An arginine on a loop, beside a patch of aromatic side chains, marks this site on a cold shock domain-containing protein from a Chloroflexota bacterium. The binder is a nanobody, and both chains are numbered sequentially. All structures and binding effects described here are computed predictions, not measurements.

Target: MAQGTISKLTDRGFGFIKQEDGTELFFHRSQVDGDAFDSLTQGQSVTYEKGMGQRSGKEEAQKVSPS

Starting nanobody: QVQLVESGGGLVQAGDSLRLSCAASGRTFSYYDNAWFRQAPGKEREFVAAIDLYDERTYYADSVRGRFTISKDNAKNTVNLRMNSLKSEDTAIYYCAAGRGGPLSSLRRPGYYDYWGQGTQVTVSS

Here is the predicted structure of the unmutated complex.
Amino acid sequence: MAQGTISKLTDRGFGFIKQEDGTELFFHRSQVDGDAFDSLTQGQSVTYEKGMGQRSGKEEAQKVSPS
Amino acid sequence: QVQLVESGGGLVQAGDSLRLSCAASGRTFSYYDNAWFRQAPGKEREFVAAIDLYDERTYYADSVRGRFTISKDNAKNTVNLRMNSLKSEDTAIYYCAAGRGGPLSSLRRPGYYDYWGQGTQVTVSS
Repeated sequence: MAQGTISKLTDRGFGFIKQEDGTELFFHRSQVDGDAFDSLTQGQSVTYEKGMGQRSGKEEAQKVSPS
Repeated sequence: QVQLVESGGGLVQAGDSLRLSCAASGRTFSYYDNAWFRQAPGKEREFVAAIDLYDERTYYADSVRGRFTISKDNAKNTVNLRMNSLKSEDTAIYYCAAGRGGPLSSLRRPGYYDYWGQGTQVTVSS
């Protein structure tokens, strides 16, 4: 379980988390617990897990939840 | 931060094919929408093609549809533009670009993109 902040939200159903190391990690709305994507705000603290994105073949954030 | 470097430009004859490549350093392309733009002398920079960061759907200017193909190679961290059936009006400096966080309607607009390469010249002689 990692912790970071929402750095960007889009109207395309995804966003980005600024990780503790300063890098950003993509997440899709389907990975936000409780269908809560639309309630997230830029700068909000979240917890997440790193997982492999099936489409991208790269690491993405999963199980995103407000902290 | 992303540094973009285009390659593959050159002088070719009408009807020829050419492949442009755009390599990123420092970050992967998997987190960015990617596009190619071009600028001919005396004209404004114009949209050529884009590939979106999530679905990898592709978008083309009408003038290149059916002739150009944008693609992404996540293993090599490159974005490519294959150009077939080149015409003299395709002569331009071609720029690759990367951006994120905006709506799909913005993919065709140069102001959407945060990172740009220095460009590679493509010249098509008759």

The first candidate puts lysine in place of the binder's Arg27, which has no steady target contact, and histidine in place of Tyr31, which rests against target Phe16 and Phe26. The predicted effect of these CDR1 mutations is a probable impairment. No reliable pose emerges, perhaps because histidine covers the phenylalanines less well, and the start remains the running best.

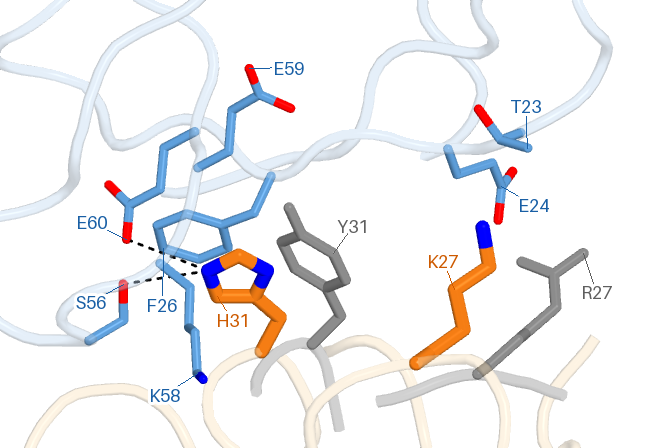
Histidine for Tyr31 and lysine for Arg27 near target Phe26 and Glu59, with old side chains gray, new ones orange and target residues blue. The close-ups each come from a single predicted structure, whose polar contacts are dashed; the description keeps to bonds found in a majority of the models.

In CDR2, Asp52 grazes target Arg12. Swap in phenylalanine and the nanobody is predicted to end up a far weaker binder. Its placement becomes uncertain; a bulky, neutral ring probably suits the arginine less than a carboxylate does.

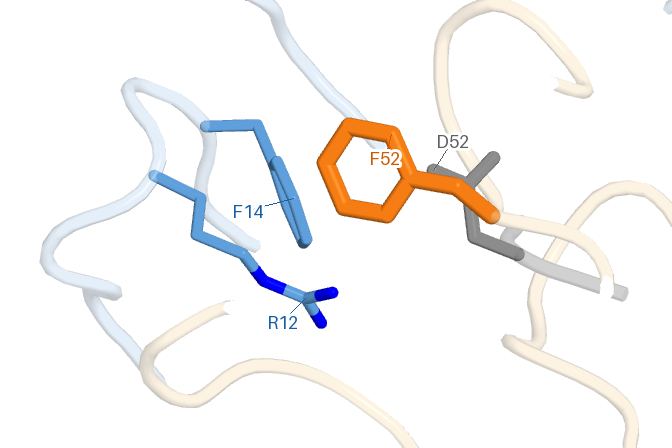
Phenylalanine in place of Asp52, near target Arg12 and Phe14.

Next come glutamate in place of Ser30, which lies against target Lys58, and asparagine in place of CDR3's Gly102, whose backbone hydrogen-bonds to target Arg12. In the model, the pair appears to impair binding greatly. No dependable pose shows why, though asparagine may crowd the backbone bond.

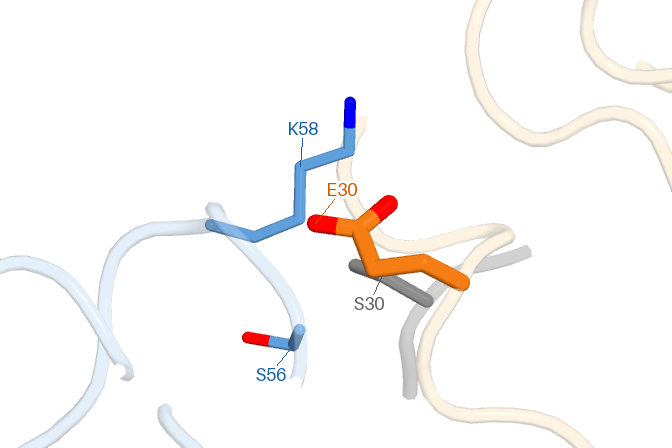
Glutamate in place of binder Ser30, near target Ser56 and Lys58.

Another candidate has glutamine in place of Asp33, CDR1's salt-bridge partner for target Arg12, and valine in place of Asp52, which skirts the same arginine. Checked in silico, it looks like a large downgrade. The complex is poorly defined, plausibly because two negative charges vanish from around a positive one.

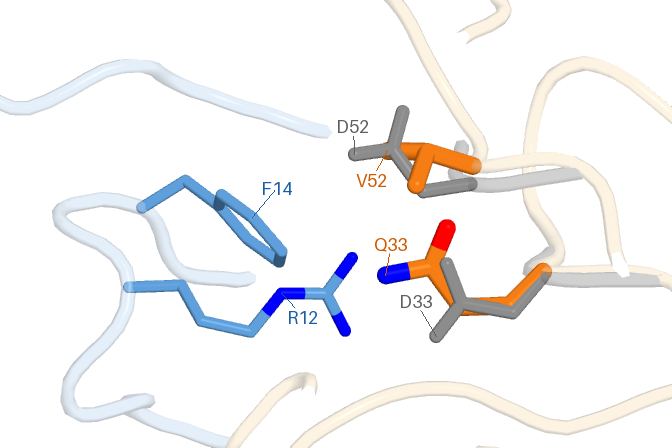
Glutamine for Asp33 and valine for Asp52, overlaid on the earlier pose near target Arg12 and Phe14.

Gly101 in CDR3 brushes target Lys8, Leu9 and Thr10. Should histidine take its place, the target is expected to be held far more weakly. No convincing arrangement results, suggesting little room for a side chain.

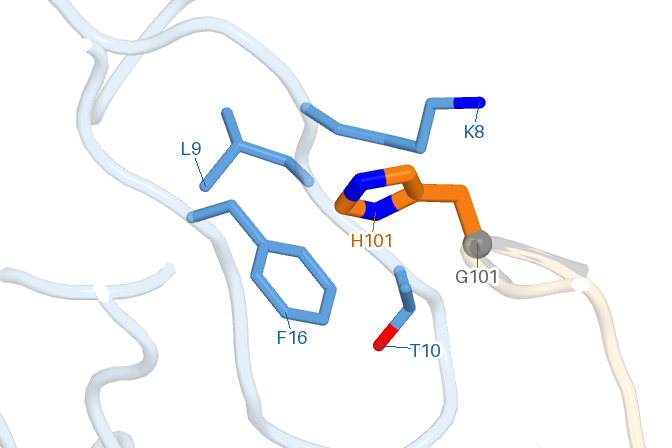
Histidine for Gly101, overlaid on the earlier pose near target Lys8, Leu9 and Thr10.

Lysine goes in place of both Tyr31, on target Phe16 and Phe26, and Gly102, bonded to target Arg12. The computed verdict is a probable impairment, and a large one. The pose is unresolved. Charge on the aromatic patch or bulk in CDR3 could be responsible.

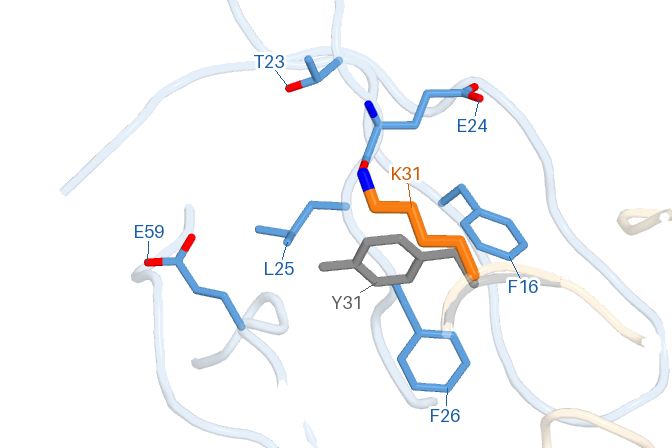
Lysine for Tyr31, overlaid on the earlier pose near target Phe16 and Phe26.

Put asparagine in place of Asp33, paired with target Arg12, and arginine in place of Gly101, near target Lys8, and predicted binding ends up much weaker. With no trustworthy pose, both the lost salt bridge and the added positive side chain are suspects.

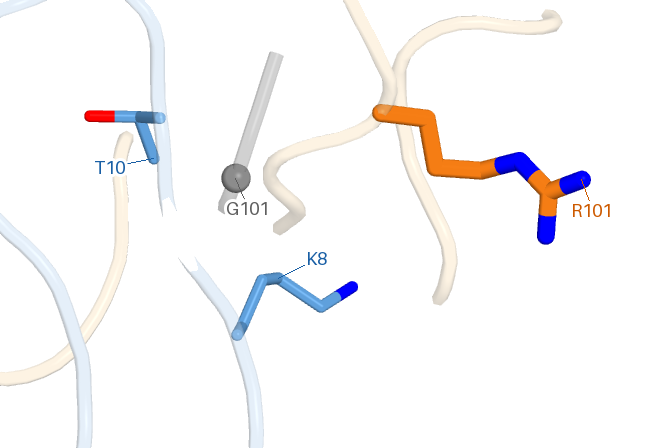
Arginine for Gly101, overlaid on the earlier pose near target Lys8 and Thr10.

Glycine in place of Ser30 removes a side chain that leans on target Lys58. In the model, it appears to improve binding greatly, and this candidate becomes the running best. Gly30 only skims Lys58, so contacts do not explain the gain, although glycine may let CDR1 settle differently.

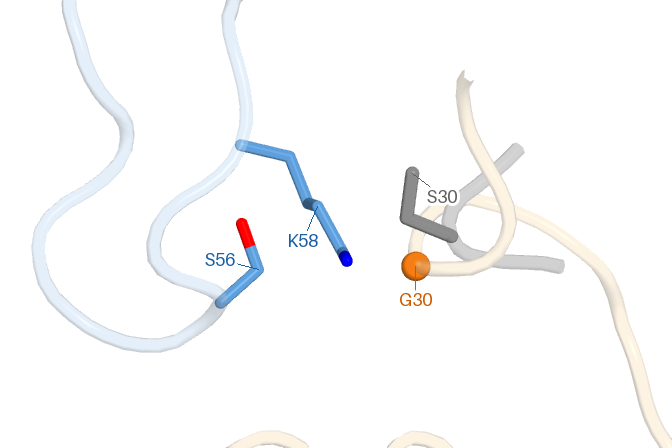
Glycine in place of binder Ser30, near target Ser56 and Lys58.

Serine then goes in place of both Phe29 and Gly30, each in light contact with target Lys58. Checked in silico, this looks like an upgrade, and both mutations are carried forward. Ser29 nestles against target Glu59, and their backbones share a hydrogen bond. Binder Thr28 gains a backbone hydrogen bond to Lys58, while binder Arg100 no longer sits near the like charge of target Lys8. Since position 30 merely reverts, Ser29 is the likelier cause, perhaps by letting the backbones approach.

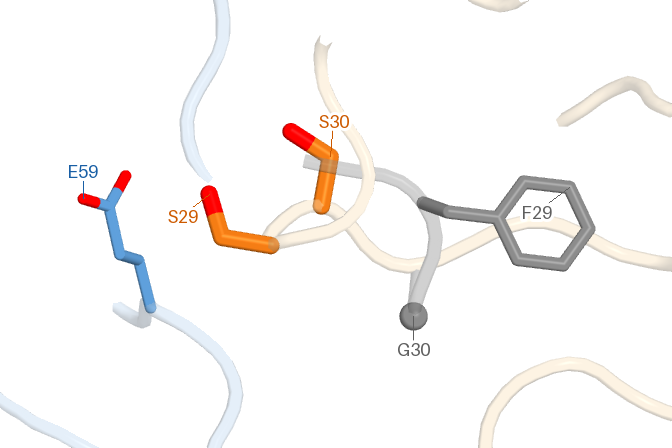
Serines for Phe29 and Gly30 near target Glu59, with the old binder overlaid on the new pose.

The following candidate has serine in place of Arg27, now brushing target Thr23 and Glu59, and glutamine in place of CDR3's Leu107, which grazes target Arg12. Should these be adopted, the predicted hold will be far weaker. The nanobody finds no clear seat, which such faint contacts do not explain.

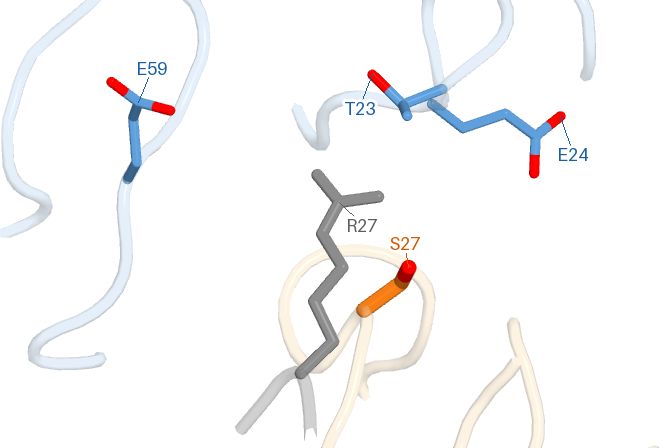
Serine in place of Arg27, near target Thr23, Glu24 and Glu59.

Tyr31 by now lies against target Phe26, Ser56 and Lys58 and hydrogen-bonds to Ser56 and Glu60. Isoleucine takes its place, with glutamine in place of Gly102, still bonded to target Arg12. The prediction is a probable severe impairment. No firm pose survives. Isoleucine lacks both ring and hydroxyl, though losing the glycine may matter too.

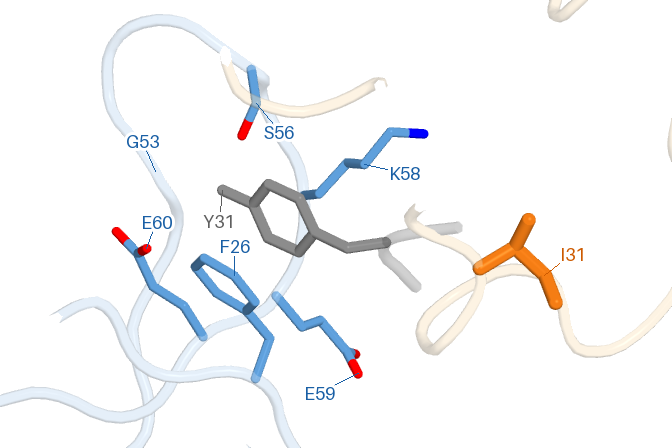
Isoleucine for Tyr31, overlaid on the earlier pose near target Phe26, Ser56 and Glu60.

Binder Ser30 skims target Lys58, while CDR3's Arg100 rests on target Phe16 and forms a salt bridge with Glu24. Put histidine in place of Ser30 and lysine in place of Arg100, and the nanobody ends up a stronger predicted binder and the new running best. His30 lightly meets target Lys58 and Glu59, and Lys100 gives up the salt bridge and only grazes Phe16. However, binder Gly101 and Leu104 gain backbone hydrogen bonds to target Lys8 and Asp11, respectively, and Leu107 settles on target Arg12. A better-seated CDR3 may outweigh the loss, but neither mutation can be credited alone.

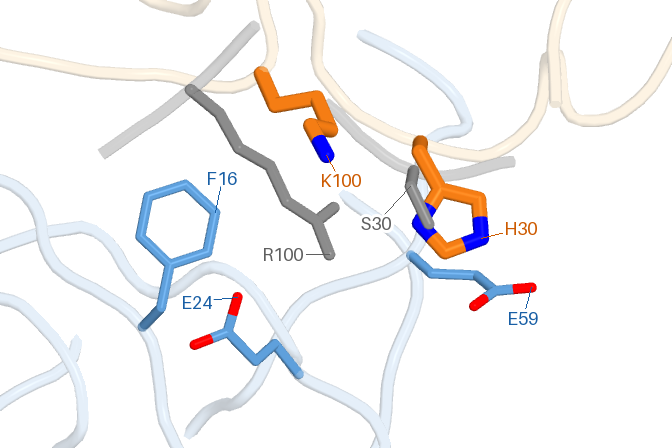
Lysine for Arg100 and histidine for binder Ser30, near target Phe16, Glu24 and Glu59.

Glycine in place of Tyr31 removes the ring on target Phe26 and the hydrogen-bond partner of target Ser56 and Glu60. This appears to impair modelled binding severely. The single mutation leaves no credible pose, implying that the tyrosine is an anchor.

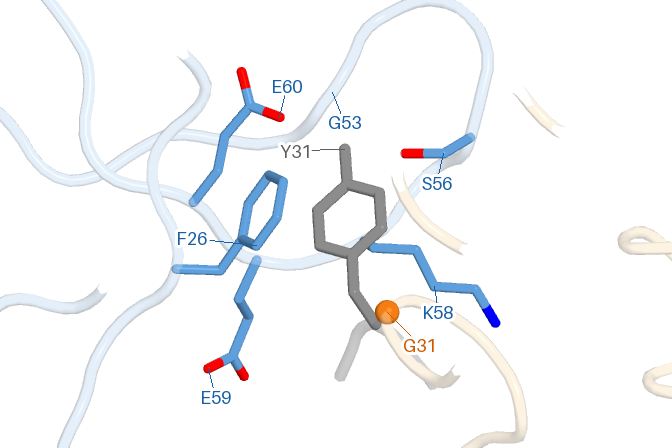
Glycine for Tyr31, overlaid on the earlier pose near target Phe26, Ser56 and Glu60.

Tryptophan in place of Asp33 and glutamate in place of Leu107 alter a salt bridge and a nonpolar contact with target Arg12. Checked in silico, they look like a major downgrade. The binding geometry is uncertain, and an acid at 107 seemingly cannot make up for what is removed.

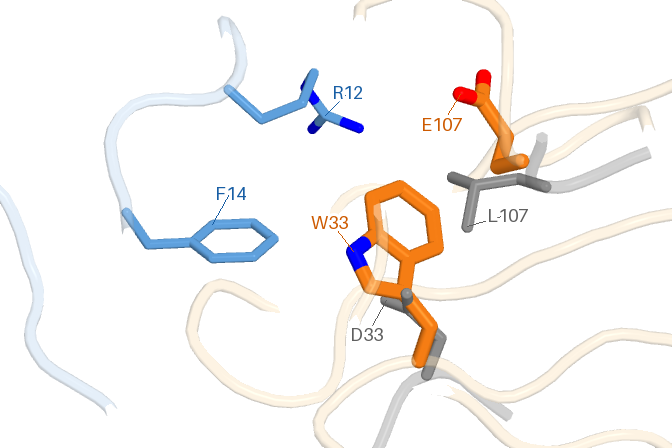
Tryptophan for Asp33 and glutamate for Leu107, near target Arg12 and Phe14.

In CDR2, lysine goes in place of Leu53, which covers target Phe14 and Phe26, and phenylalanine in place of Tyr54, which meets target Phe26 and His28. Should both be adopted, the target is expected to be held much more weakly. No pose is secure. Burying lysine's charge against aromatic rings is the likelier cost, although the lost hydroxyl may contribute.

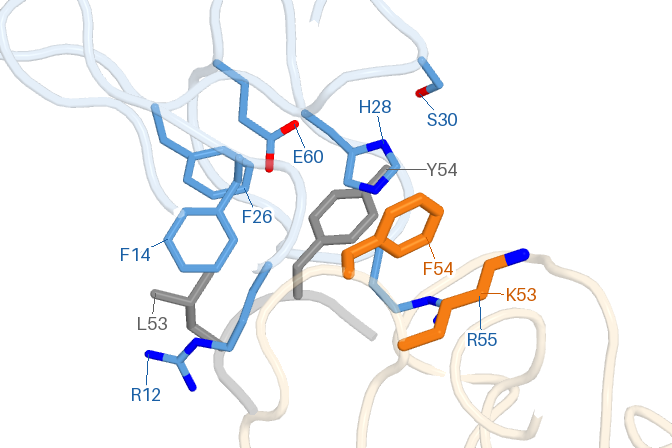
Phenylalanine for Tyr54 and lysine for Leu53, near target Phe14, Phe26 and His28.

A further candidate has isoleucine in place of Tyr54, on target Phe26 and His28, and valine in place of Leu107, on target Arg12. The computed effect is a probable large impairment. The pose shifts: Ile54 lies on target Phe14 and Phe26, and Val107 has no steady contact. Binder Asp55 gains a salt bridge with target Arg55, and Tyr31 adds interactions with target Lys58 and Glu60, but binder Thr28 and Ser29 lose their hydrogen bonds to Lys58 and Glu59. Smaller, branched side chains may thus unseat distant parts of the interface.

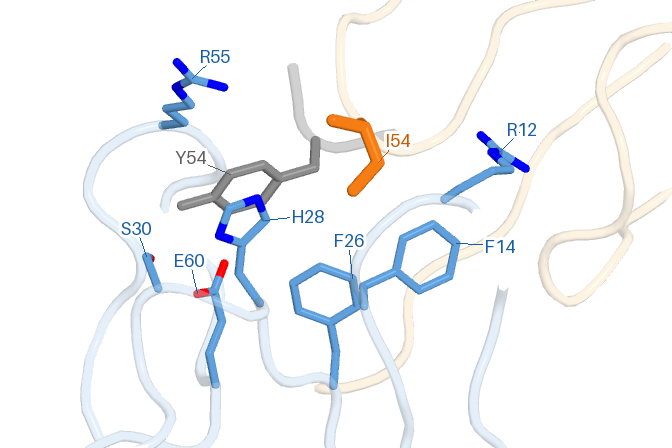
Isoleucine in place of Tyr54, near target Phe14, Phe26 and His28.

The best design overall has serine in place of Phe29, histidine in place of Ser30 and lysine in place of Arg100. It is predicted to bind far better than the start, with a confidently modelled interface.

Final nanobody: QVQLVESGGGLVQAGDSLRLSCAASGRTSHYYDNAWFRQAPGKEREFVAAIDLYDERTYYADSVRGRFTISKDNAKNTVNLRMNSLKSEDTAIYYCAAGKGGPLSSLRRPGYYDYWGQGTQVTVSS

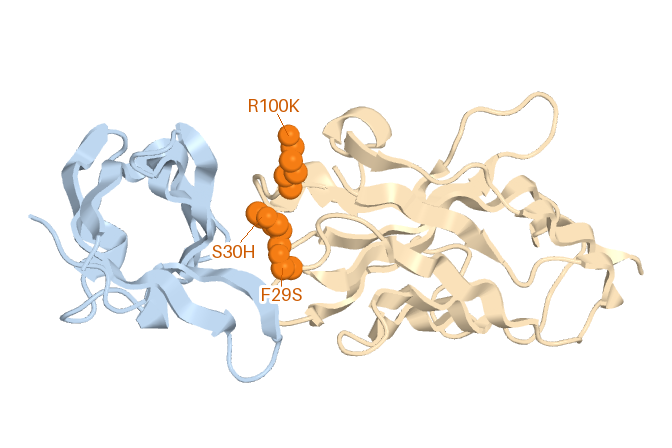
The final complex, with the target pale blue, the binder pale orange and side chains that differ from the start as orange spheres.

The predictions favor a binder that surrounds target Arg12 with acids at 33 and 52, leucines at 104 and 107, and the backbone of Gly102. On the target's aromatic patch of Phe14, Phe26 and His28, they favor leucine at 53 and tyrosines at 31 and 54, with Tyr31 also hydrogen-bonding to target Ser56 and Glu60. Backbone hydrogen bonds secure the edges, from Thr28 and a small, polar Ser29 to target Lys58 and Glu59, and from Gly101 and Leu104 to target Lys8 and Asp11. Positions 30 and 100 allow some variety. The predictions disfavor removing Tyr31's side chain or adding bulk at 52 or 101. Less certainly, since the evidence comes from paired mutations, they disfavor neutralizing Asp33, charging position 53, or replacing Tyr54, Gly102 or Leu107.